A nanobody against UPF0147 protein MsAm2_02490

The starting design is a nanobody of 123 residues that sits with its CDR2 and CDR3 loops against a mostly helical face of its target, UPF0147 protein MsAm2_02490 from Methanosarcinaceae archaeon Am2. All structures and binding outcomes here are computed predictions, not measurements.

Target sequence: MATDEYNETIAQCVMELDMIANDTSVPRNIRRSVTEIISILQNDNQELFLRATSGLSILSDVSSDPNLPMHTGTLIWSILGKLETIPPEV

Starting nanobody: QVQLVESGGGLVQAGGSLRLSCAASGRTFSDYGYAWFRQAPGKEREFVAAVSRAGIGLYADSVKGRFTISRDNAKNTVFLQMNSLKPEDTAVYYCAAVSQNPDPYDPENADYWGQGTQVTVSS

The predicted pose of the binder on its target:
Amino acid sequence: MATDEYNETIAQCVMELDMIANDTSVPRNIRRSVTEIISILQNDNQELFLRATSGLSILSDVSSDPNLPMHTGTLIWSILGKLETIPPEV
Amino acid sequence: QVQLVESGGGLVQAGGSLRLSCAASGRTFSDYGYAWFRQAPGKEREFVAAVSRAGIGLYADSVKGRFTISRDNAKNTVFLQMNSLKPEDTAVYYCAAVSQNPDPYDPENADYWGQGTQVTVSS
């Protein structure tokens, strides 16, 4: 079903975010923000669209951080592409 | 197919501002991310900024804090607001349609290109 596909999309995003959160070359404030995004995306008490849009809001702040490493920017672009596919509710 | 036409380039003094536009034709504008690249004489095309389908921007280190990328899905247009311009920003600026995967930094990953618009920053 479509919901299963979007849950897999969230899981893929969490895997990529976890790579950032565990990368000690990434500034501590960015790793903290990414950890917050993971918590938001894994909150089963929230609908998928709300989780995705809340995560995107924090990712927008991360993507504009002047200390964002380029290799981290590549992962963020991939995560954006995935989260942006999750549709709004009816 | 997407056709891209840049405009807004010109001559500006250092410290000045310009706003570039990239008009996209076609019904698939919302399916793409968009990027600006630039190429100075004798140099390779380099990444400037990208905007995701949801309007979230990524920037090259050399332009962070000075340039802002945005998109207007109703007008099928991408913008690059360039502030605090420096002579080293002198280049032909190209708009490109890019996929969300692979990464936007590599010009070989762009699906469509505009013809470019010249930006010249004098000292």
């Amino acid at each position: 079903m479509a919901t299963d596909e979007y849950n897999e999309t969230i899981a893929q995003c969490v895997m990529e975010l976890d790579m950032i959160a565990n990368d000690t070359s990434v500034p501590r404030n960015i790793r903290r923000s990414v950890t917050e995004i993971i918590s938001i995306l894994q909150n089963d008490n929230q609908e998928l669209f709300l989780r995705a849009t809340s995560g995107l809001s924090i990712l927008s702040d991360v993507s504009s951080d002047p200390n964002l490493p380029m290799h981290t920017g590549t992962l963020i672009w991939s995560i954006l592409g995935k989260l942006e596919t999750i549709p709004p509710e009816v | 197919q997407v056709q891209l036409v840049e405009s807004g380039g010109g001559l500006v003094q250092a410290g000045g501002s310009l706003r570039l536009s990239c008009a996209a034709s076609g019904r698939t504008f919302s399916d793409y991310g968009y990027a600006w690249f630039r190429q100075a004489p004798g140099k390779e095309r380099e990444f400037v900024a990208a905007v995701s389908r949801a309007g979230i921007g990524l920037y090259a280190d050399s332009v962070k804090g000075r340039f802002t990328i945005s998109r207007d899905n109703a007008k099928n247009t991408v913008f690059l607001q360039m502030n605090s311009l420096k002579p080293e920003d002198t280049a032909v600026y190209y708009c490109a349609a890019v996929s969300q995967n692979p990464d936007p930094y590599d010009p070989e990953n762009a699906d469509y290109w505009g013809q470019g618009t010249q930006v010249t920053v004098s000292s």

Residues are numbered sequentially along each chain, not by an antibody scheme. The nanobody's CDR2 reaches the target's L56, S60, S63, L80 and E84, while CDR3 lies along M70, T74 and G81. Both loops touch the target's G73 and W77, and the framework residue K64 meets the target loop around P66. Each round makes one change to the parent sequence, meaning the best design so far, and is judged against it.

1. In CDR3, the nanobody's Y105 rests on the target's M70, G73 and T74. What does Y105E do? Predicted binding is sharply reduced, and the model finds no reliable pose for the complex. Glutamate probably cannot cover this uncharged patch as a flat aromatic ring does, and its charge would be costly to bury. Tyrosine stays.

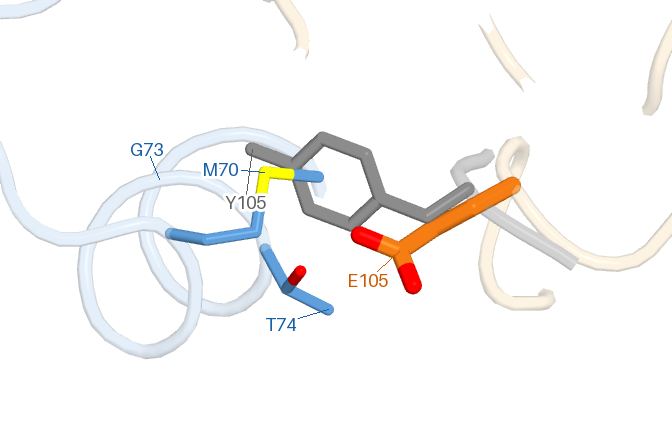
Y105E beside the target's M70, G73 and T74, with the old side chain in gray, the new one in orange and target residues in blue. Only one of the repeated predictions is pictured each time, with dashes for its possible hydrogen bonds; some don't hold up in repeat predictions, and the text doesn't count them.

2. R53 in CDR2 hydrogen bonds through its backbone to the target's E84. How does R53L fare? It reduces predicted binding and is dropped. Leucine keeps the backbone bond, so the listed contacts do not explain the loss, though giving up a positive charge near the acidic E84 may contribute.

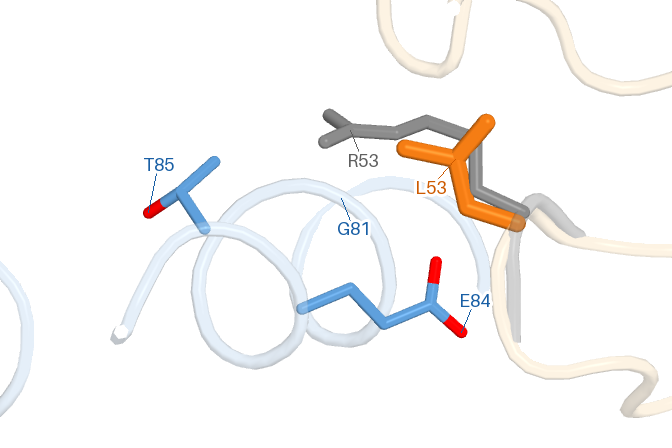
R53L with the target's G81, E84 and T85.

3. The CDR3 residue N101 only grazes the target's W77 and S78. What follows from N101S? Predicted binding is essentially unchanged, and the parent sequence stands. Serine makes no lasting contact with the target, which suggests that the asparagine contributes little.

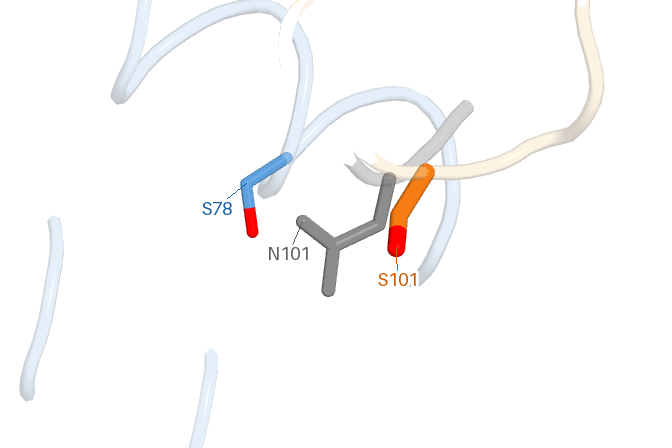
N101S near the target's S78.

4. A54 in CDR2 lies against the target's E84 and hydrogen bonds to it through the backbone. What is the effect of A54R? Predicted binding is improved, and R54 enters the parent sequence. Arginine keeps alanine's contacts and adds hydrogen bonds to the target backbone at E84 and I86. Its length and hydrogen bond donors seem well suited to the end of a helix, where backbone carbonyls are often free.

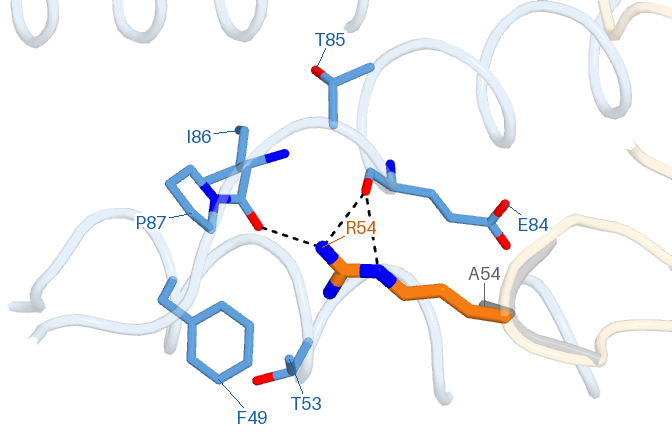
A54R with the target's F49, T53, E84, T85, I86 and P87.

5. With R54 next door, the nanobody's R53 bonds to the backbone of the target's G81 as well as to E84. How does R53L turn out in this setting? Again predicted binding is reduced, so arginine remains. Leucine retains the backbone bond to E84, but its side chain cannot donate one to G81. Both rounds are consistent with a preference for a polar, positive side chain here.

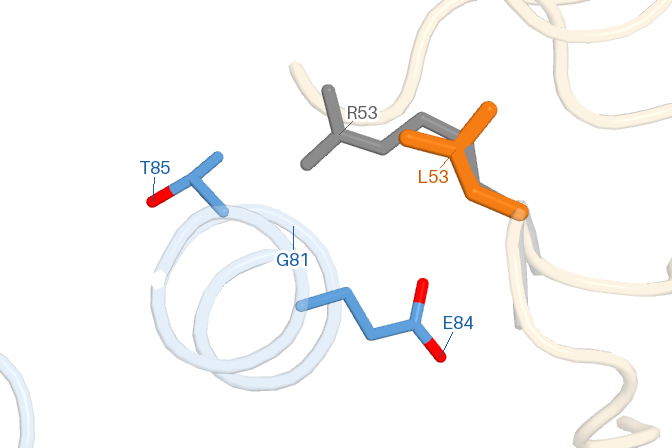
R53L in the R54 background, with the target's G81, E84 and T85.

6. G33 in CDR1 makes only faint contact with the target's W77. What happens with G33V? The change greatly reduces predicted binding, leaves no dependable pose and is discarded. A branched side chain may crowd W77 or the nanobody's own loops in a space that glycine leaves open.

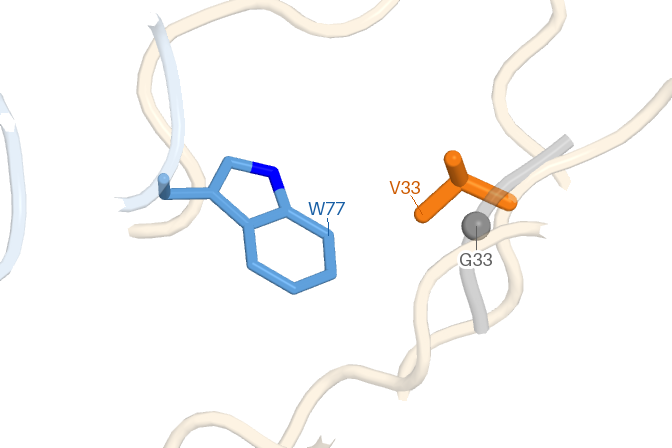
G33V next to the target's W77.

7. A110, late in CDR3, has no persistent contact with the target. Does A110P make a difference? Predicted binding is about the same, and alanine is retained. Proline also stays clear of the target, and the loop apparently tolerates its stiffer backbone.

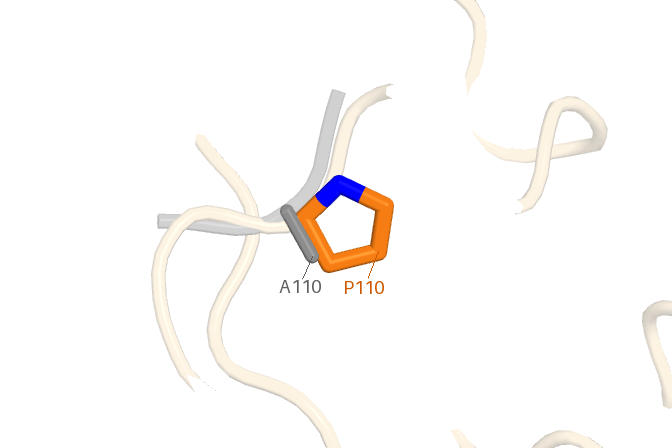
A110P, with no target residue near enough to be drawn.

8. The backbone of G57 in CDR2 hydrogen bonds to the target's S63. What comes of G57P? Predicted binding is reduced, so glycine stays. The bond to S63 survives, but the nanobody's K64 loses its bond to the backbone of the target's D65. Proline's ring may restrict the backbone enough to shift the neighboring framework.

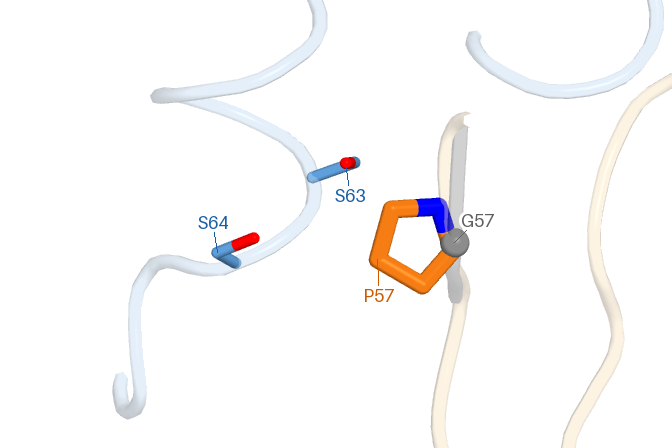
G57P with the target's S63 and S64.

9. The nanobody's Y105 still covers the target's M70, G73 and T74. How does Y105V compare? There is a large reduction in predicted binding, with no trustworthy pose, and the parent sequence is kept. Valine is nonpolar and uncharged, so charge alone cannot account for both results at this position. The breadth and reach of the tyrosine ring are the likelier requirement.

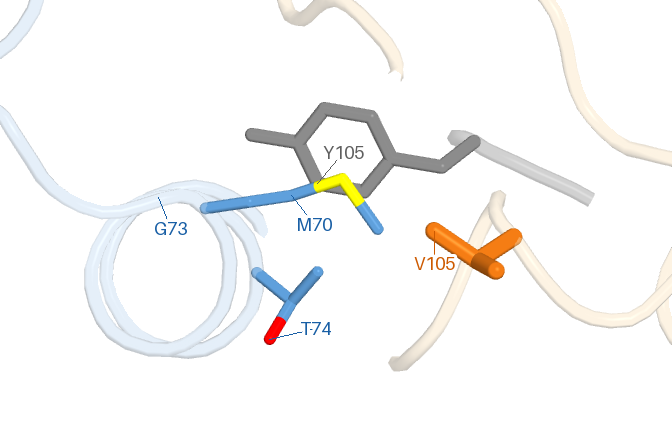
Y105V with the target's M70, G73 and T74.

10. In CDR3, Q100 sits against the target's W77 and G81. What does Q100M bring? It improves predicted binding and is carried forward. Methionine keeps both contacts and reaches the target's L80 too. Elsewhere on the nanobody, R53 gains a salt bridge with the target's E84, while R54 loses its backbone bond to that residue. A flexible, nonpolar side chain probably fits between tryptophan and leucine better than an amide does.

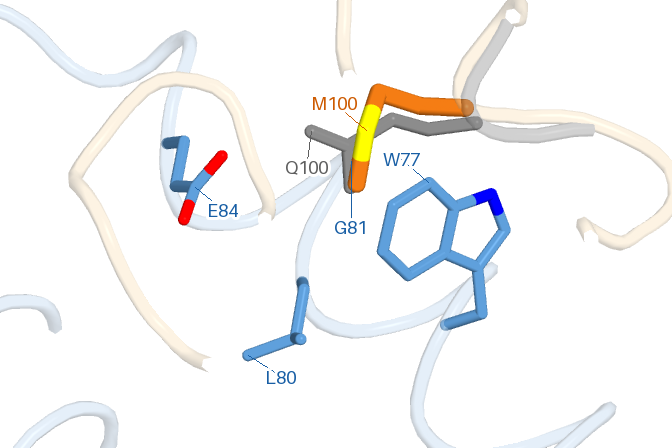
Q100M with the target's W77, L80, G81 and E84.

11. The nanobody's M100 now touches the target's W77, L80 and G81. Where does M100N lead? Predicted binding is reduced, and methionine keeps its place. Asparagine contacts only G81, and the salt bridge from R53 to the target's E84 disappears. It seems too short and polar for the surface formed by W77 and L80.

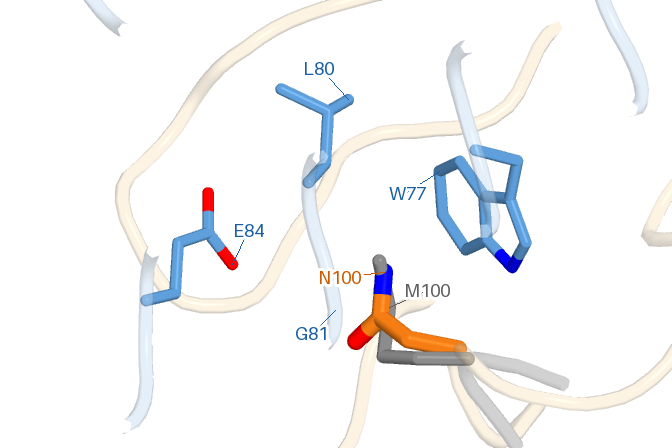
M100N with the target's W77, L80, G81 and E84.

12. I56 in CDR2 nestles against the target's L56, S60 and L80. What is the result of I56L? Predicted binding is strongly reduced, and the change is set aside. Leucine keeps all those neighbors and even adds the target's L59, so the contacts offer no explanation. Isoleucine branches closer to the backbone, which may matter for the fit or for the shape of the loop.

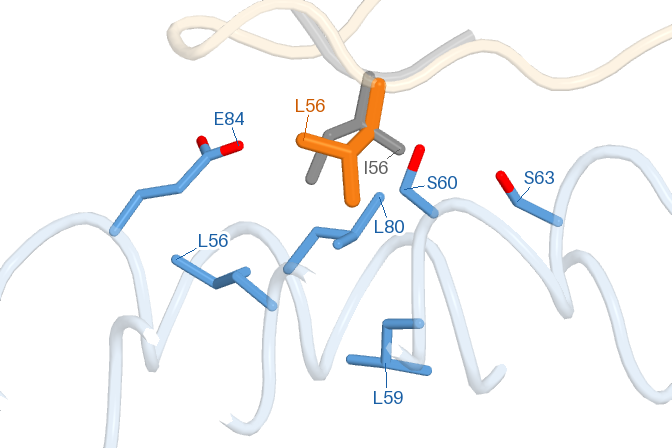
The nanobody's I56L with the target's L56, L59, S60, S63, L80 and E84.

13. The nanobody's G33 lies just within reach of the target's W77. What does G33N do? As with valine, predicted binding is heavily reduced and no clear pose emerges, so glycine is kept. Since polar and nonpolar replacements fare alike, the likely cause is lack of room, or a backbone shape that favors glycine.

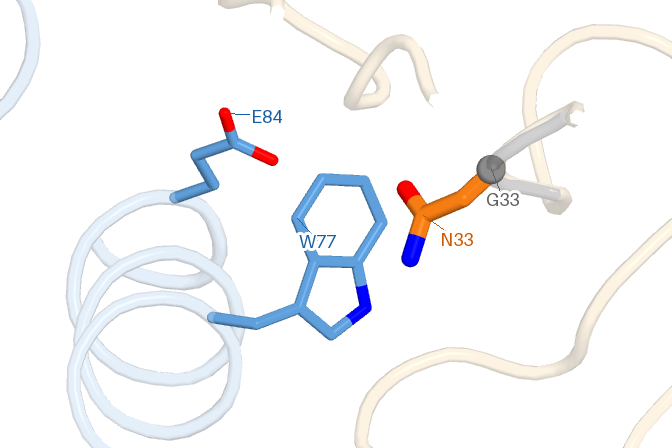
G33N with the target's W77 and E84.

14. L58 in CDR2 presses on the target's S63, G73 and W77. How does the design respond to L58G? Its predicted binding is greatly reduced, and the model cannot place it with confidence. Removing the side chain probably leaves a gap beside W77 and loosens the backbone. Leucine remains.

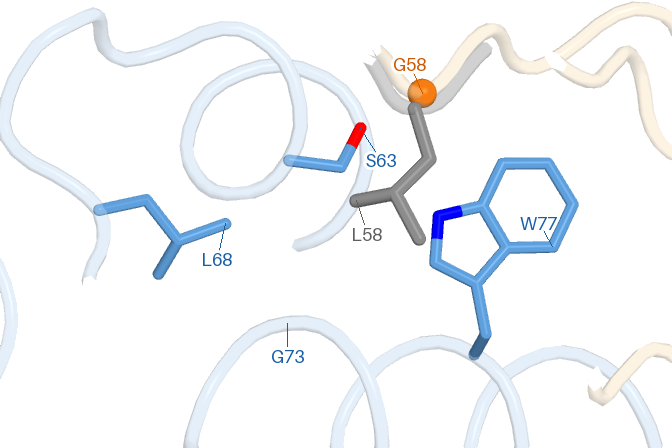
L58G with the target's S63, L68, G73 and W77.

15. S52 in CDR2 touches the target's W77 and L80 and hydrogen bonds to E84. What follows from S52T? Predicted binding is reduced by a wide margin, and serine stays. Threonine preserves these interactions and also packs against E84, so no lost contact accounts for the result. Its extra methyl group may strain a tightly filled spot.

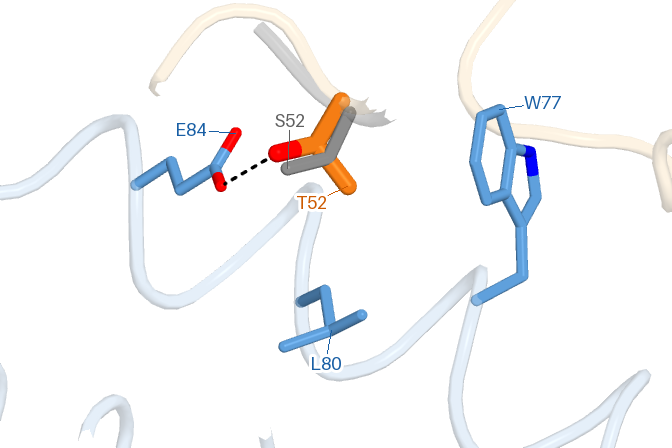
S52T with the target's W77, L80 and E84.

16. V51, also in CDR2, just brushes the target's W77. What is the effect of V51T? It leaves predicted binding practically unchanged and is not adopted. Threonine has much the same shape as valine and makes the same marginal contact, so the interface probably senses little difference.

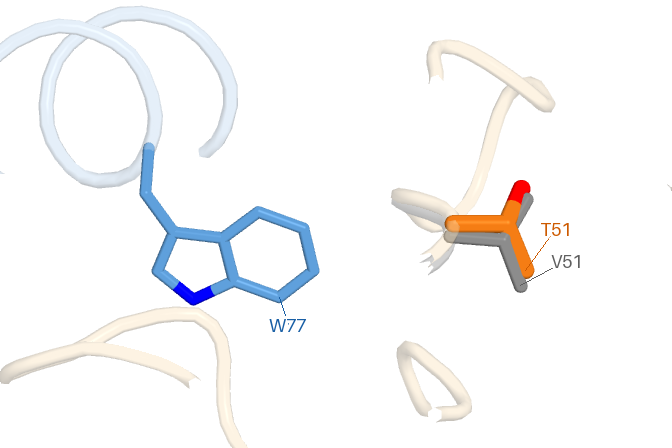
V51T near the target's W77.

17. The nanobody's L58 continues to span the target's S63, G73 and W77. How does L58Q fare? The reduction in predicted binding is large, and the parent sequence holds. Glutamine still touches W77 and forms a hydrogen bond to the backbone of G73, but it no longer packs on S63 or G73, and the nanobody's G57 loses its bond to S63. Taken with the glycine result, this suggests a need for nonpolar bulk that a new hydrogen bond cannot replace.

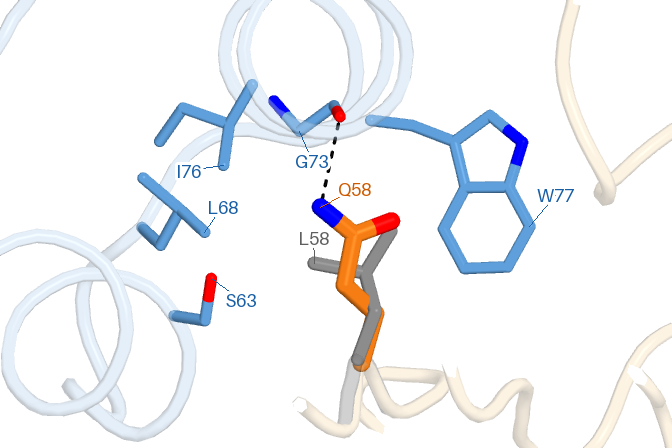
L58Q with the target's S63, L68, G73, I76 and W77.

18. P102 in CDR3 is in slight contact with the target's T74 and W77. What happens with P102V? Predicted binding is improved, and valine joins the parent sequence. Valine itself only skims W77, but the nanobody's D103 gains a hydrogen bond to T74 and R54 recovers its backbone bond to E84, while K64 loses its bond to the backbone of the target's L68. The benefit is probably indirect, with the loop free to settle differently once proline is gone.

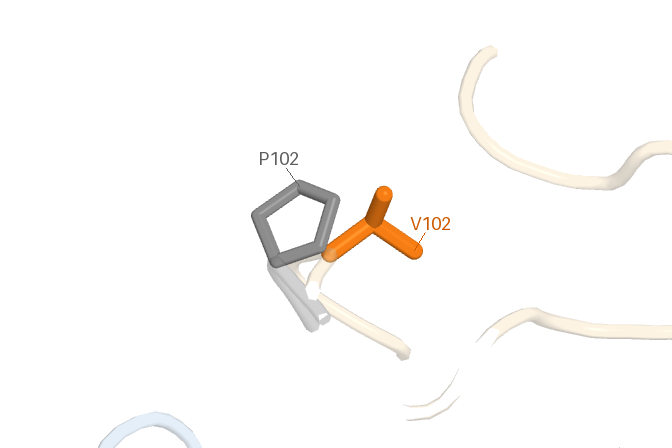
P102V, with no target residue close enough to appear.

The best design overall carries A54R, Q100M and P102V. Its predicted binding is greatly improved over the start, and its interface is modelled with confidence.

Final nanobody: QVQLVESGGGLVQAGGSLRLSCAASGRTFSDYGYAWFRQAPGKEREFVAAVSRRGIGLYADSVKGRFTISRDNAKNTVFLQMNSLKPEDTAVYYCAAVSMNVDPYDPENADYWGQGTQVTVSS

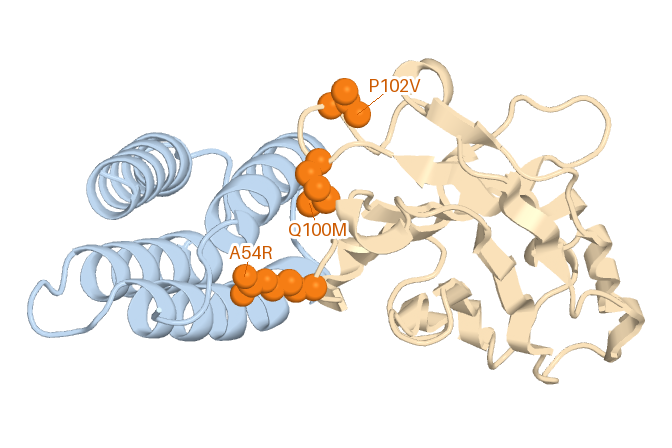
The whole final complex, with the target in pale blue, the nanobody in pale orange and the side chains that differ from the start as orange spheres.

The predictions favor a binder that closely surrounds the target's W77 and covers the neighboring L80. The nanobody's A50, L58, V98, S99, M100 and P104 all meet W77, with a bulky nonpolar side chain preferred at 58 and a long, flexible, nonpolar one at 100. On either side, they favor isoleucine at 56 against the target's L56, S60 and L80, and the broad ring of Y105 over M70, G73 and T74.

Around the target's E84, the predictions favor hydrogen bond donors: a small serine at nanobody position 52 and arginines at 53 and 54, with R54 reaching the target backbone at E84 and I86. The R53 salt bridge appears along the way but is not seen in the final model. Valine is preferred to proline at 102, while the changes tried at 51, 101 and 110 make little difference.

The predictions argue against adding a side chain at nanobody position 33, placing proline at 57, putting leucine at 53, or using smaller or more polar residues at 58, 100 and 105. Even the conservative S52T and I56L carry large predicted costs despite adding contacts, so exact shape appears to matter more on this target than simply touching more of it.